# Designing a minibinder against a CdiI immunity protein

A tryptophan stood out at the target site, on a strand among serines, acidic side chains and a few hydrophobic ones. The target was a CdiI immunity protein domain-containing protein from Pseudomonadota, possibly a single domain of it, and the binder was an 81-residue miniprotein.

Target sequence: MRKYGIPNSISEYISEHEFWETSIGDAEITIEGIEYNGKDKISFQVSISNEQNGLKLETQLLEYADKQNPELSSHLLSDSESSACVLWTDDQVVFEKFLDLALAYLEKN

Starting binder: GTYYELELRRERDERGEPIVVVRIERVDENGKRRLVVSVRLRNVTDEVLERLRRVARSGRRRELLQLAFELRERYGAGRRR

The two are predicted to dock like this:
Amino acid sequence: MRKYGIPNSISEYISEHEFWETSIGDAEITIEGIEYNGKDKISFQVSISNEQNGLKLETQLLEYADKQNPELSSHLLSDSESSACVLWTDDQVVFEKFLDLALAYLEKN
Amino acid sequence: GTYYELELRRERDERGEPIVVVRIERVDENGKRRLVVSVRLRNVTDEVLERLRRVARSGRRRELLQLAFELRERYGAGRRR
Repeated sequence: MRKYGIPNSISEYISEHEFWETSIGDAEITIEGIEYNGKDKISFQVSISNEQNGLKLETQLLEYADKQNPELSSHLLSDSESSACVLWTDDQVVFEKFLDLALAYLEKN
Repeated sequence: GTYYELELRRERDERGEPIVVVRIERVDENGKRRLVVSVRLRNVTDEVLERLRRVARSGRRRELLQLAFELRERYGAGRRR
């Protein structure tokens, strides 16, 4: 188990359990891994909600993540709305790096 | 038990073009709701939306989420970051 209770492999965990979710302070985090089109890959999506507007939260999270790992945000796609920050990618390595940084940010802030 | 609810919202993007937002929430036994999927779609037909509704009514979580993500690939209007 990694920091903040993250499974060592999100993809393995989700293949067994369908989703992963946790809370840090007031933030609620849900992660889905979705296999689609019969492809051998999974799209990873995280939904994060707290008291902030989701687009504002997205900006904060991506700014922090890019400071730690430049260009990381360029590999993510956004469907965020006012109630939640919603980010996704098909790249498991990118997703896991972002998740670590996002949870670290949420724990501090 | 736990179940999933589909909501389809007709909205306009920042340029005023029509989109459909496909929202899927997970509702637990206590009624707590979490947004698990939100995808923005452009140029979807009523036939596609009716298919989403049929799959949602079936109660099959994996099929509903898979369909939403397949539609995102064909019709996605999400923002690149």

All structures and binding changes came from a computer's assessment of predicted interfaces, not from measurement. Each round altered the baseline, meaning the best design so far. Substituted residues always belong to the binder, and the partners they contact belong to the target.

## Round 1: L35F, V36I, Q66R, G78S

On the binder's third strand, Leu35 lay against Glu81 and made a backbone hydrogen bond to Ser47, while Val36 touched Thr30, Glu32 and Gln45. Gln66, on the second helix, contacted Glu35, and Gly78, in the tail loop, made little contact. Together, the substitutions improved predicted binding and became the baseline.

Phe35 covered Ser47, Ala84 and Val86, Ile36 took over the backbone bond to Ser47, and Arg66 hydrogen-bonded to Glu35 and Asn37. Binder Ser78 rested on Leu77 and Trp88, hydrogen-bonding to Asp79 and Trp88. Better hydrophobic coverage and a tethered tail may both have helped.

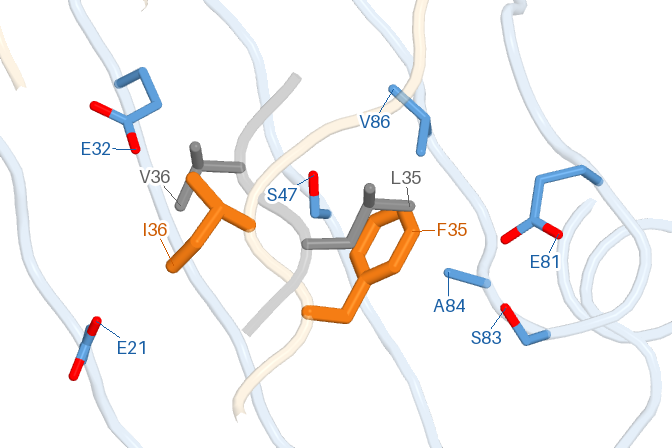
L35F and V36I near Ser47, Ala84 and Val86, with old side chains gray, new ones orange and target residues blue. Each close-up shows one of several predicted models, with close polar atoms joined by dashes; the text follows the consensus of the predictions, so the two can differ.

## Round 2: R66L, R72M

Arg66 held Glu35 and Asn37, while Arg72, on the same helix, lay against Trp88 and hydrogen-bonded to Ser43 and Gln45. The variant was predicted to bind far more loosely than the baseline.

It could not be placed reliably on the target. Leucine and methionine cannot reproduce arginine's side-chain hydrogen bonds, a plausible cause.

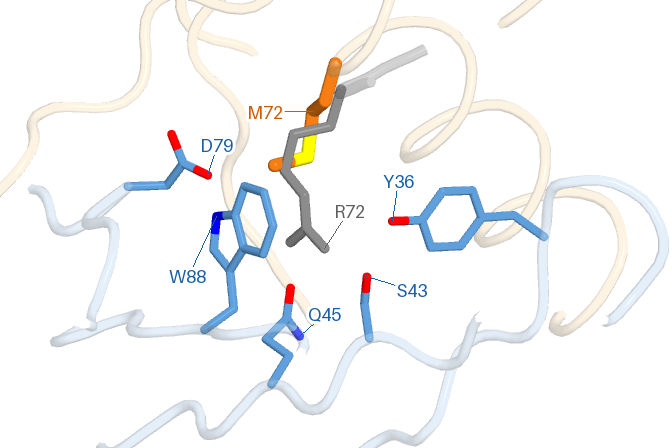
R72M near target Ser43, Gln45 and Trp88.

## Round 3: R26D, L65K

Arg26, on the second strand, formed a salt bridge with Glu21, and helical Leu65 rested on Glu32 and Ile34. The computed verdict was greatly reduced binding.

Lys65 gained a salt bridge to Glu32 but left Ile34, and Asp26 found no lasting partner. The new ion pair probably could not repay losing hydrophobic contact and bringing a negative charge toward an acidic surface.

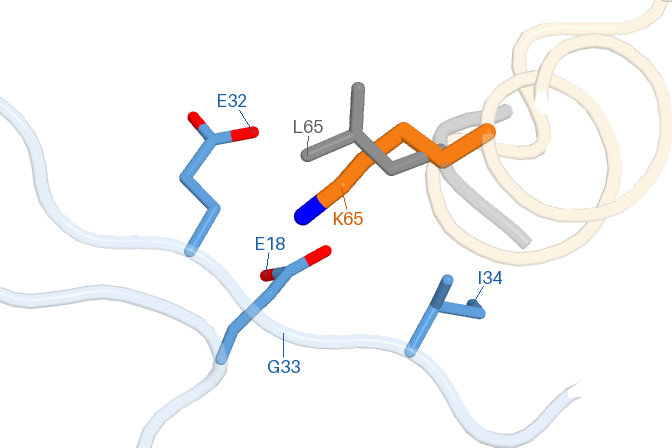
L65K near target Glu32 and Ile34.

## Round 4: R34F, R61Y, E70Y, E73D

Arg34, on the third strand, paired with Glu21 and bonded to the backbone of Thr22 and Ile29. Along the second helix, Arg61 paired with Glu21 and Glu32, Glu70 grazed Tyr36 and Asn37, and Glu73 paired with Lys41. After these substitutions, the binder showed a large predicted loss in affinity.

Phe34 disengaged, Tyr61 hydrogen-bonded to Glu32, Tyr70 only brushed Tyr36, and Asp73 lay against Tyr36. The salt bridges from these positions had vanished, suggesting that charge pairing mattered.

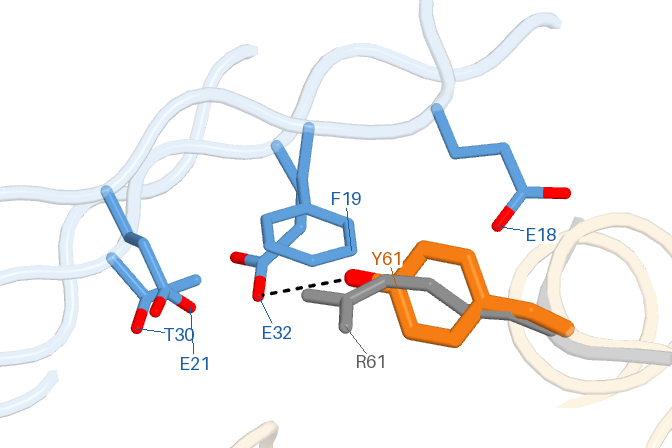
R61Y near target Phe19, Glu21 and Glu32.

## Round 5: F35R, S38N

Phe35 covered Ser47, Ala84 and Val86, and Ser38, on the same strand, hydrogen-bonded to the backbone of Asp79. Predicted binding moved sharply downward.

Arg35 paired with Glu81 instead, Asn38 hardly reached that glutamate, and binder Ile36 lost its backbone bond. Even on an acidic target, this uncharged patch seemed to prefer a ring.

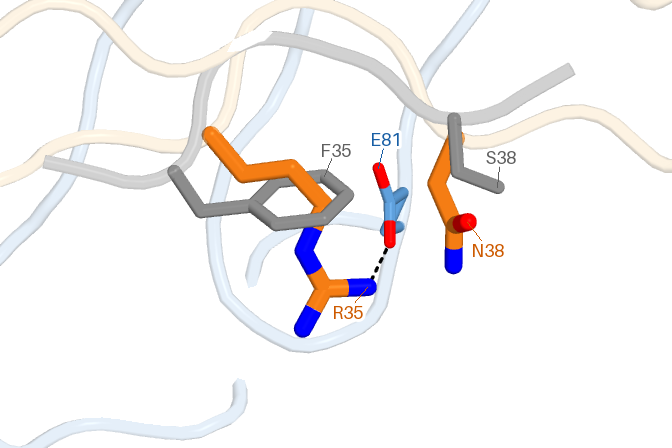
F35R and S38N near target Glu81, with the old binder superimposed on the new pose.

## Round 6: E11K, S38I

Glu11, on the first strand, had no steady partner, and Ser38 still bonded to Asp79. The consequence of this pair was improved predicted binding, making it the baseline.

Lys11 formed a salt bridge with Glu81, as did binder Arg40, while binder Arg9 and Arg23 gave theirs up. Ile38 settled against Asp79, Glu81 and Val86. Either the charge reversal or the added hydrophobic surface could have brought the gain.

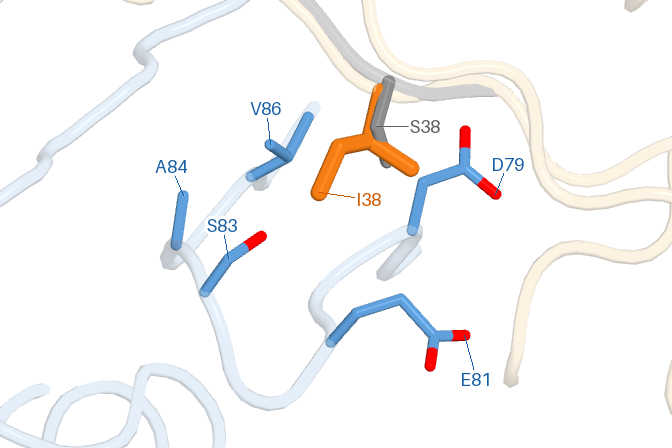
S38I near target Asp79, Glu81 and Val86.

## Round 7: R23K, R26L, R34E, R62L

Among the strands, Arg23 hydrogen-bonded to Ser83, and Arg26 and Arg34 paired with Glu21. Helical Arg62 contacted His17 and Glu18. The modelled binder was likely much looser than the baseline.

No dependable pose emerged. Stripping positive charge and adding a glutamate where Glu21 had been engaged probably undermined electrostatic attraction.

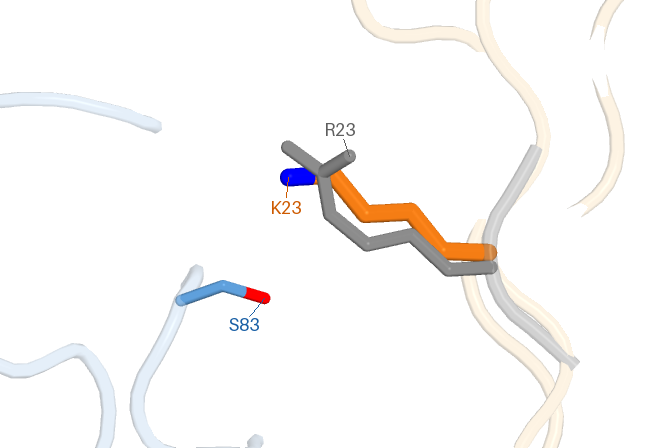
R23K near target Ser83, with the variant superimposed on the earlier design's pose.

## Round 8: I36V, I38L

Ile36 made the backbone bond to Ser47, and Ile38 touched Asp79, Glu81 and Val86. The verdict on these conservative substitutions was reduced predicted binding.

Both new residues kept the same partners, so their contacts did not explain the decline. Elsewhere, binder Val37 left Gln45 and binder Arg61 lost its salt bridge to Glu21, perhaps reflecting a subtle change in fit.

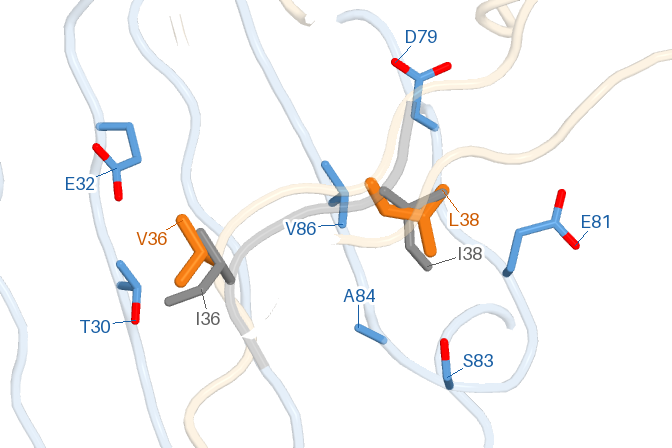
I38L and I36V near target Glu32, Glu81 and Val86.

## Round 9: I36Q, V39G, R66Q, E73K

Ile36 bonded to Ser47, Val39 grazed Asp79, Arg66 bonded to the backbone of Glu35, and Glu73 touched Tyr36 and paired with Lys41. After the changes, expected affinity fell far below the baseline.

The binder's placement was uncertain. Glycine may have destabilized the strand, and Lys73 could have repelled target Lys41.

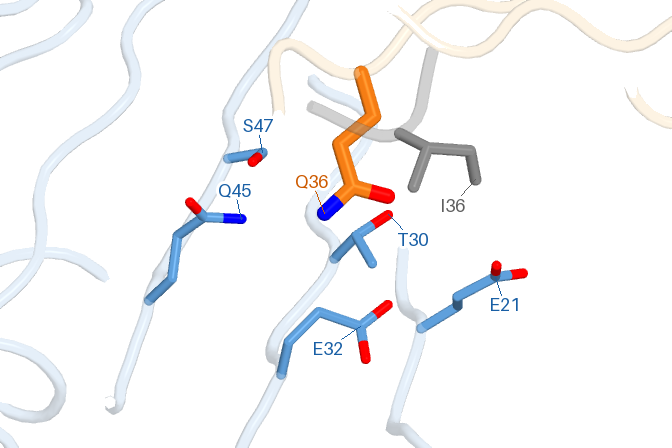
I36Q near target Thr30, Glu32 and Ser47, with the variant superimposed on the earlier design's pose.

## Round 10: V39I, E70S, S78Q, R81D

Val39 grazed Asp79, Glu70 rested on Tyr36, and binder Ser78 bonded to Asp79 and Trp88. Terminal Arg81 paired with Glu58, touched Leu62 and made backbone bonds to Ser74 and Leu76. The direction of computed binding was steeply downward.

Ile39 and Ser70 made only glancing contact. Gln78 touched Trp88 without the hydrogen bonds, and Asp81 came free, plausibly repelled by Glu58. The tail appeared to have lost its anchors.

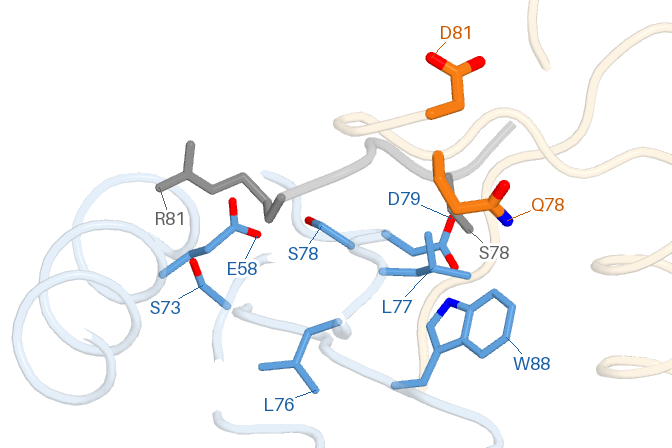
S78Q and R81D near target Glu58, Asp79 and Trp88.

## Round 11: R34F, E70D, R80F, R81F

Arg34 engaged Glu21 and Ile29, Glu70 touched Tyr36, Arg80 lay on Leu77, and Arg81 held the Glu58 region. The modelled consequence was much worse binding.

Phe34, Phe80 and Phe81 touched Glu21, Leu77 and Glu58 respectively, and Asp70 hydrogen-bonded to Tyr36. Binder Ile36 switched its backbone bond from Ser47 to Gln45. Aromatic packing apparently could not replace the arginines' polar interactions.

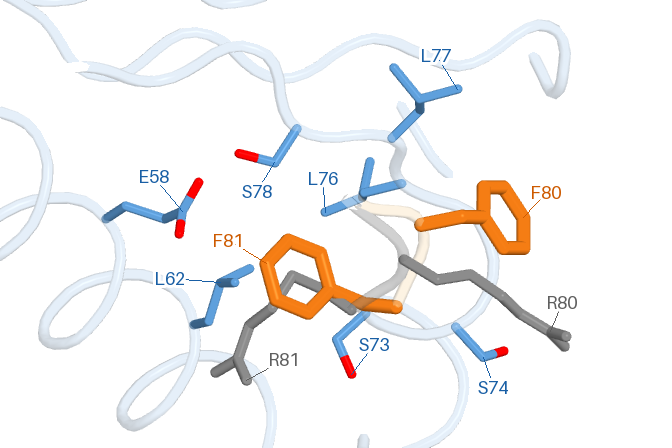
R81F and R80F near target Glu58, Leu62 and Leu77.

## Round 12: R62Y, S78N, R80I, R81M

Arg62 contacted His17 and Glu18. In the tail, Ser78 held Asp79 and Trp88, Arg80 touched Leu77, and Arg81 paired with Glu58. This binder was predicted to be far looser than the baseline.

Tyr62 bonded to the backbone of Glu35, Asn78 and Ile80 touched Leu77, and Met81 lay on Leu62 and Leu76. Hydrophobic contact alone again seemed insufficient for the tail.

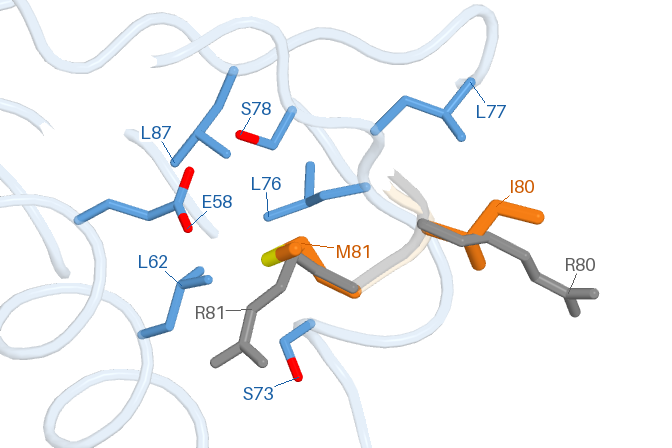
R81M and R80I near target Glu58, Leu62 and Leu77.

## Round 13: R34W, I38S

Arg34 bonded to Glu21 and Ile29, while Ile38 touched Asp79, Glu81 and Val86. The verdict was a large reduction in predicted binding.

The pose shifted. Trp34 spread over Glu21, Thr22, Glu28 and Ile29 without hydrogen bonding, and Ser38 retained only Glu81. A bulky ring and a smaller side chain may together have unseated the strand.

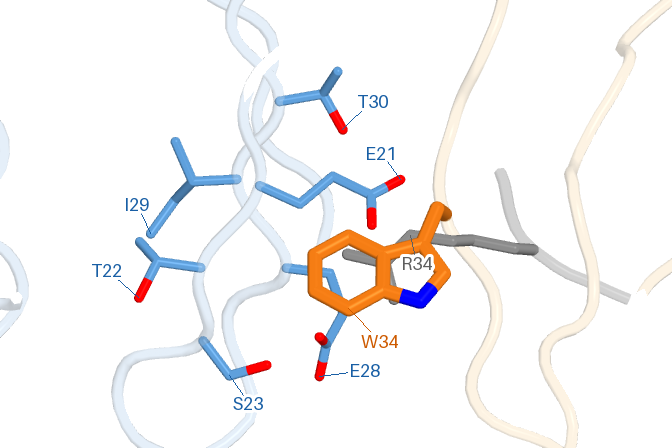
R34W near target Glu21, Thr22, Glu28 and Ile29.

## Round 14: R23L, R26W, V37H, F69W

Arg23 bonded to Ser83, Arg26 paired with Glu21, and Val37 touched Gln45. Helical Phe69 covered Ile34, Tyr36, Ser43 and Gln45. After substitution, the binder showed a predicted loss in affinity.

Leu23 and Trp26 made little or no contact, and His37 bonded to Glu32. Trp69 kept Ile34 and Ser43 but traded Tyr36 and Gln45 for Lys41, Ile42 and Trp88. The new contacts presumably did not offset those surrendered.

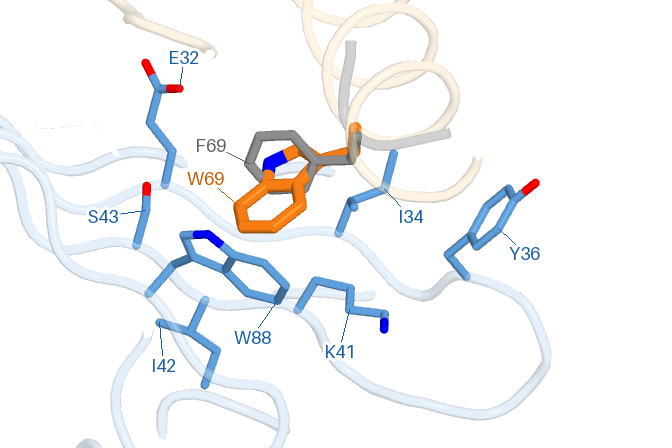
F69W near target Ile34, Tyr36, Ser43 and Trp88.

## Round 15: R23L, R72F

Arg23 bonded to Ser83. Arg72 lay on Trp88, bonded to Ser43 and Gln45, and paired with Asp79. Predicted binding went far downward.

Leu23 only skimmed the surface, and Phe72 touched Ile34 and Trp88 with no polar bonds. R23L had also appeared in the milder decline of round 14, which cast suspicion on R72F without isolating it.

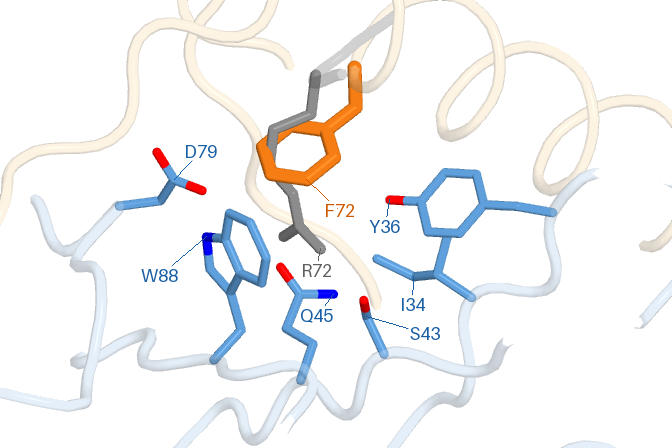
R72F near target Ile34, Asp79 and Trp88.

## Round 16: F35H, S78N

Phe35 covered Ser47, Ser49, Ala84 and Val86, and binder Ser78 bonded to Asp79 and Trp88. These substitutions worsened computed binding.

His35 kept only a backbone bond to Ser47, while Asn78 touched Leu77 and Trp88 without hydrogen bonding. Histidine was perhaps too polar for its patch, and asparagine too long to bond as serine had.

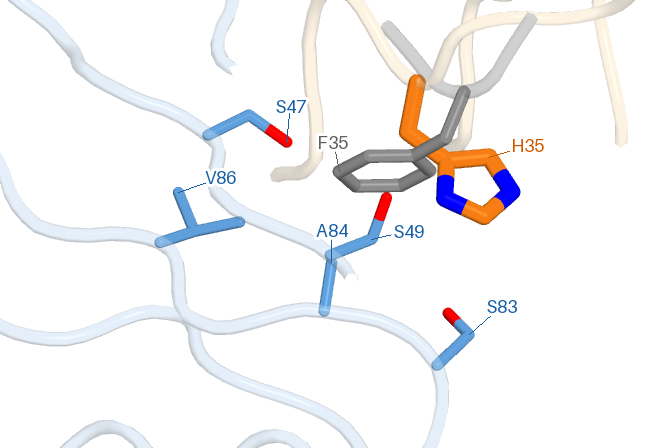
F35H near target Ser47, Ser49, Ala84 and Val86.

## Round 17: V37T, L65M

Val37 touched Gln45, and Leu65 rested on Glu32 and Ile34. The variant was predicted to bind more tightly than the baseline and replaced it.

Thr37 hydrogen-bonded to Gln45 and Ser47, while Met65 kept leucine's partners. Threonine adds a hydroxyl to a valine-like shape, an appealing explanation, although methionine may have contributed.

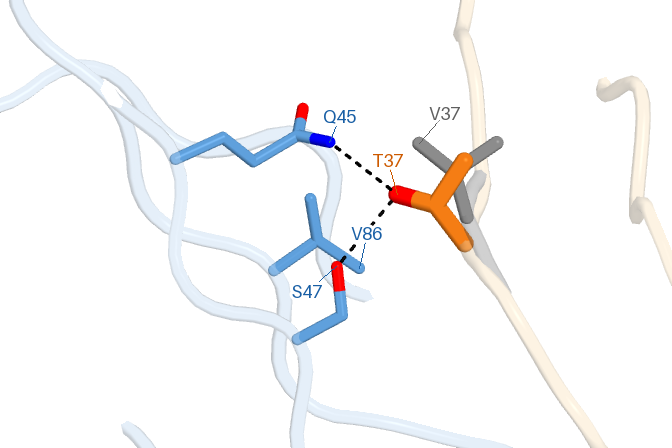
V37T near target Gln45, Ser47 and Val86.

## Round 18: T37V, V39Q

Thr37 bonded to Gln45 and Ser47, and Val39 grazed Asp79. The computed verdict was strongly reduced binding.

Val37 and Gln39 made only faint contact, and binder Phe35 left Ser47 and Ser49. Losing the hydroxyl probably hurt, but earlier baselines had tolerated Val37, so Gln39 may have shared responsibility.

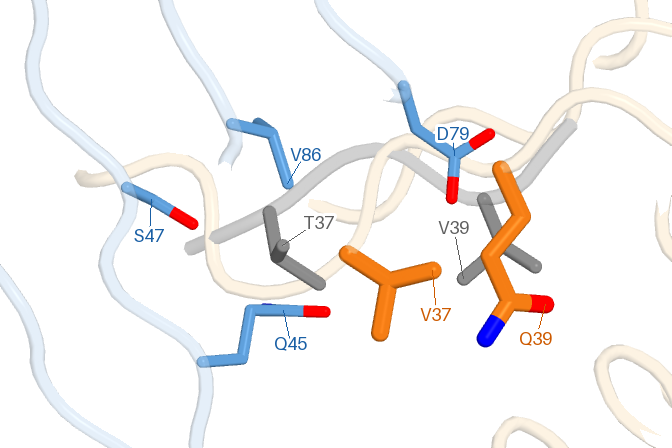
T37V and V39Q near target Gln45, Ser47 and Asp79.

## The resulting design

The best design came from round 17 and carried E11K, L35F, V36I, V37T, S38I, L65M, Q66R and G78S. Its modelled interface was confident, and its predicted binding was far better than the starting binder's.

Final binder: GTYYELELRRKRDERGEPIVVVRIERVDENGKRRFITIVRLRNVTDEVLERLRRVARSGRRRELMRLAFELRERYGASRRR

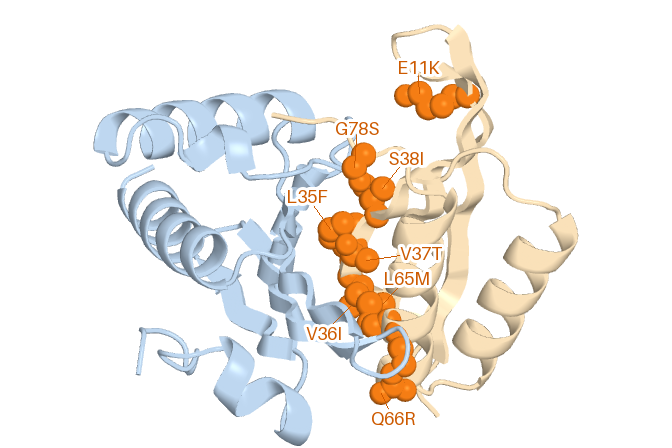
The final complex, with the target pale blue, the binder pale orange and side chains differing from the start as orange spheres.

## What this target wants

Because substitutions always came in groups, preferences at single positions remained inferences. On the binder's third strand, the predictions favored Phe35 over target Ser47, Ser49 and Ala84, Ile36 with its backbone bonded to Ser47, the hydroxyl of Thr37 beside Gln45, and hydrophobic Ile38 against Val86. On the helix, they favored hydrophobic Met65 and aromatic Phe69 over target Ile34.

Around this core, they favored positive side chains facing the target's acids: Lys11 and Arg40 at Glu81, Arg26, Arg34 and Arg61 at Glu21, Arg62 at Glu18, and Arg81 at Glu58. Target Trp88 suited partners that could both pack and hydrogen-bond nearby, namely Arg72 and the small Ser78.

The predictions disfavored designs that exchanged these arginines for hydrophobic or acidic residues, put polar side chains at binder positions 35 or 38, or enlarged binder Ser78. Positive charge was not welcome everywhere: variants with Arg35, Lys65 or Lys73 were all predicted to bind much more weakly.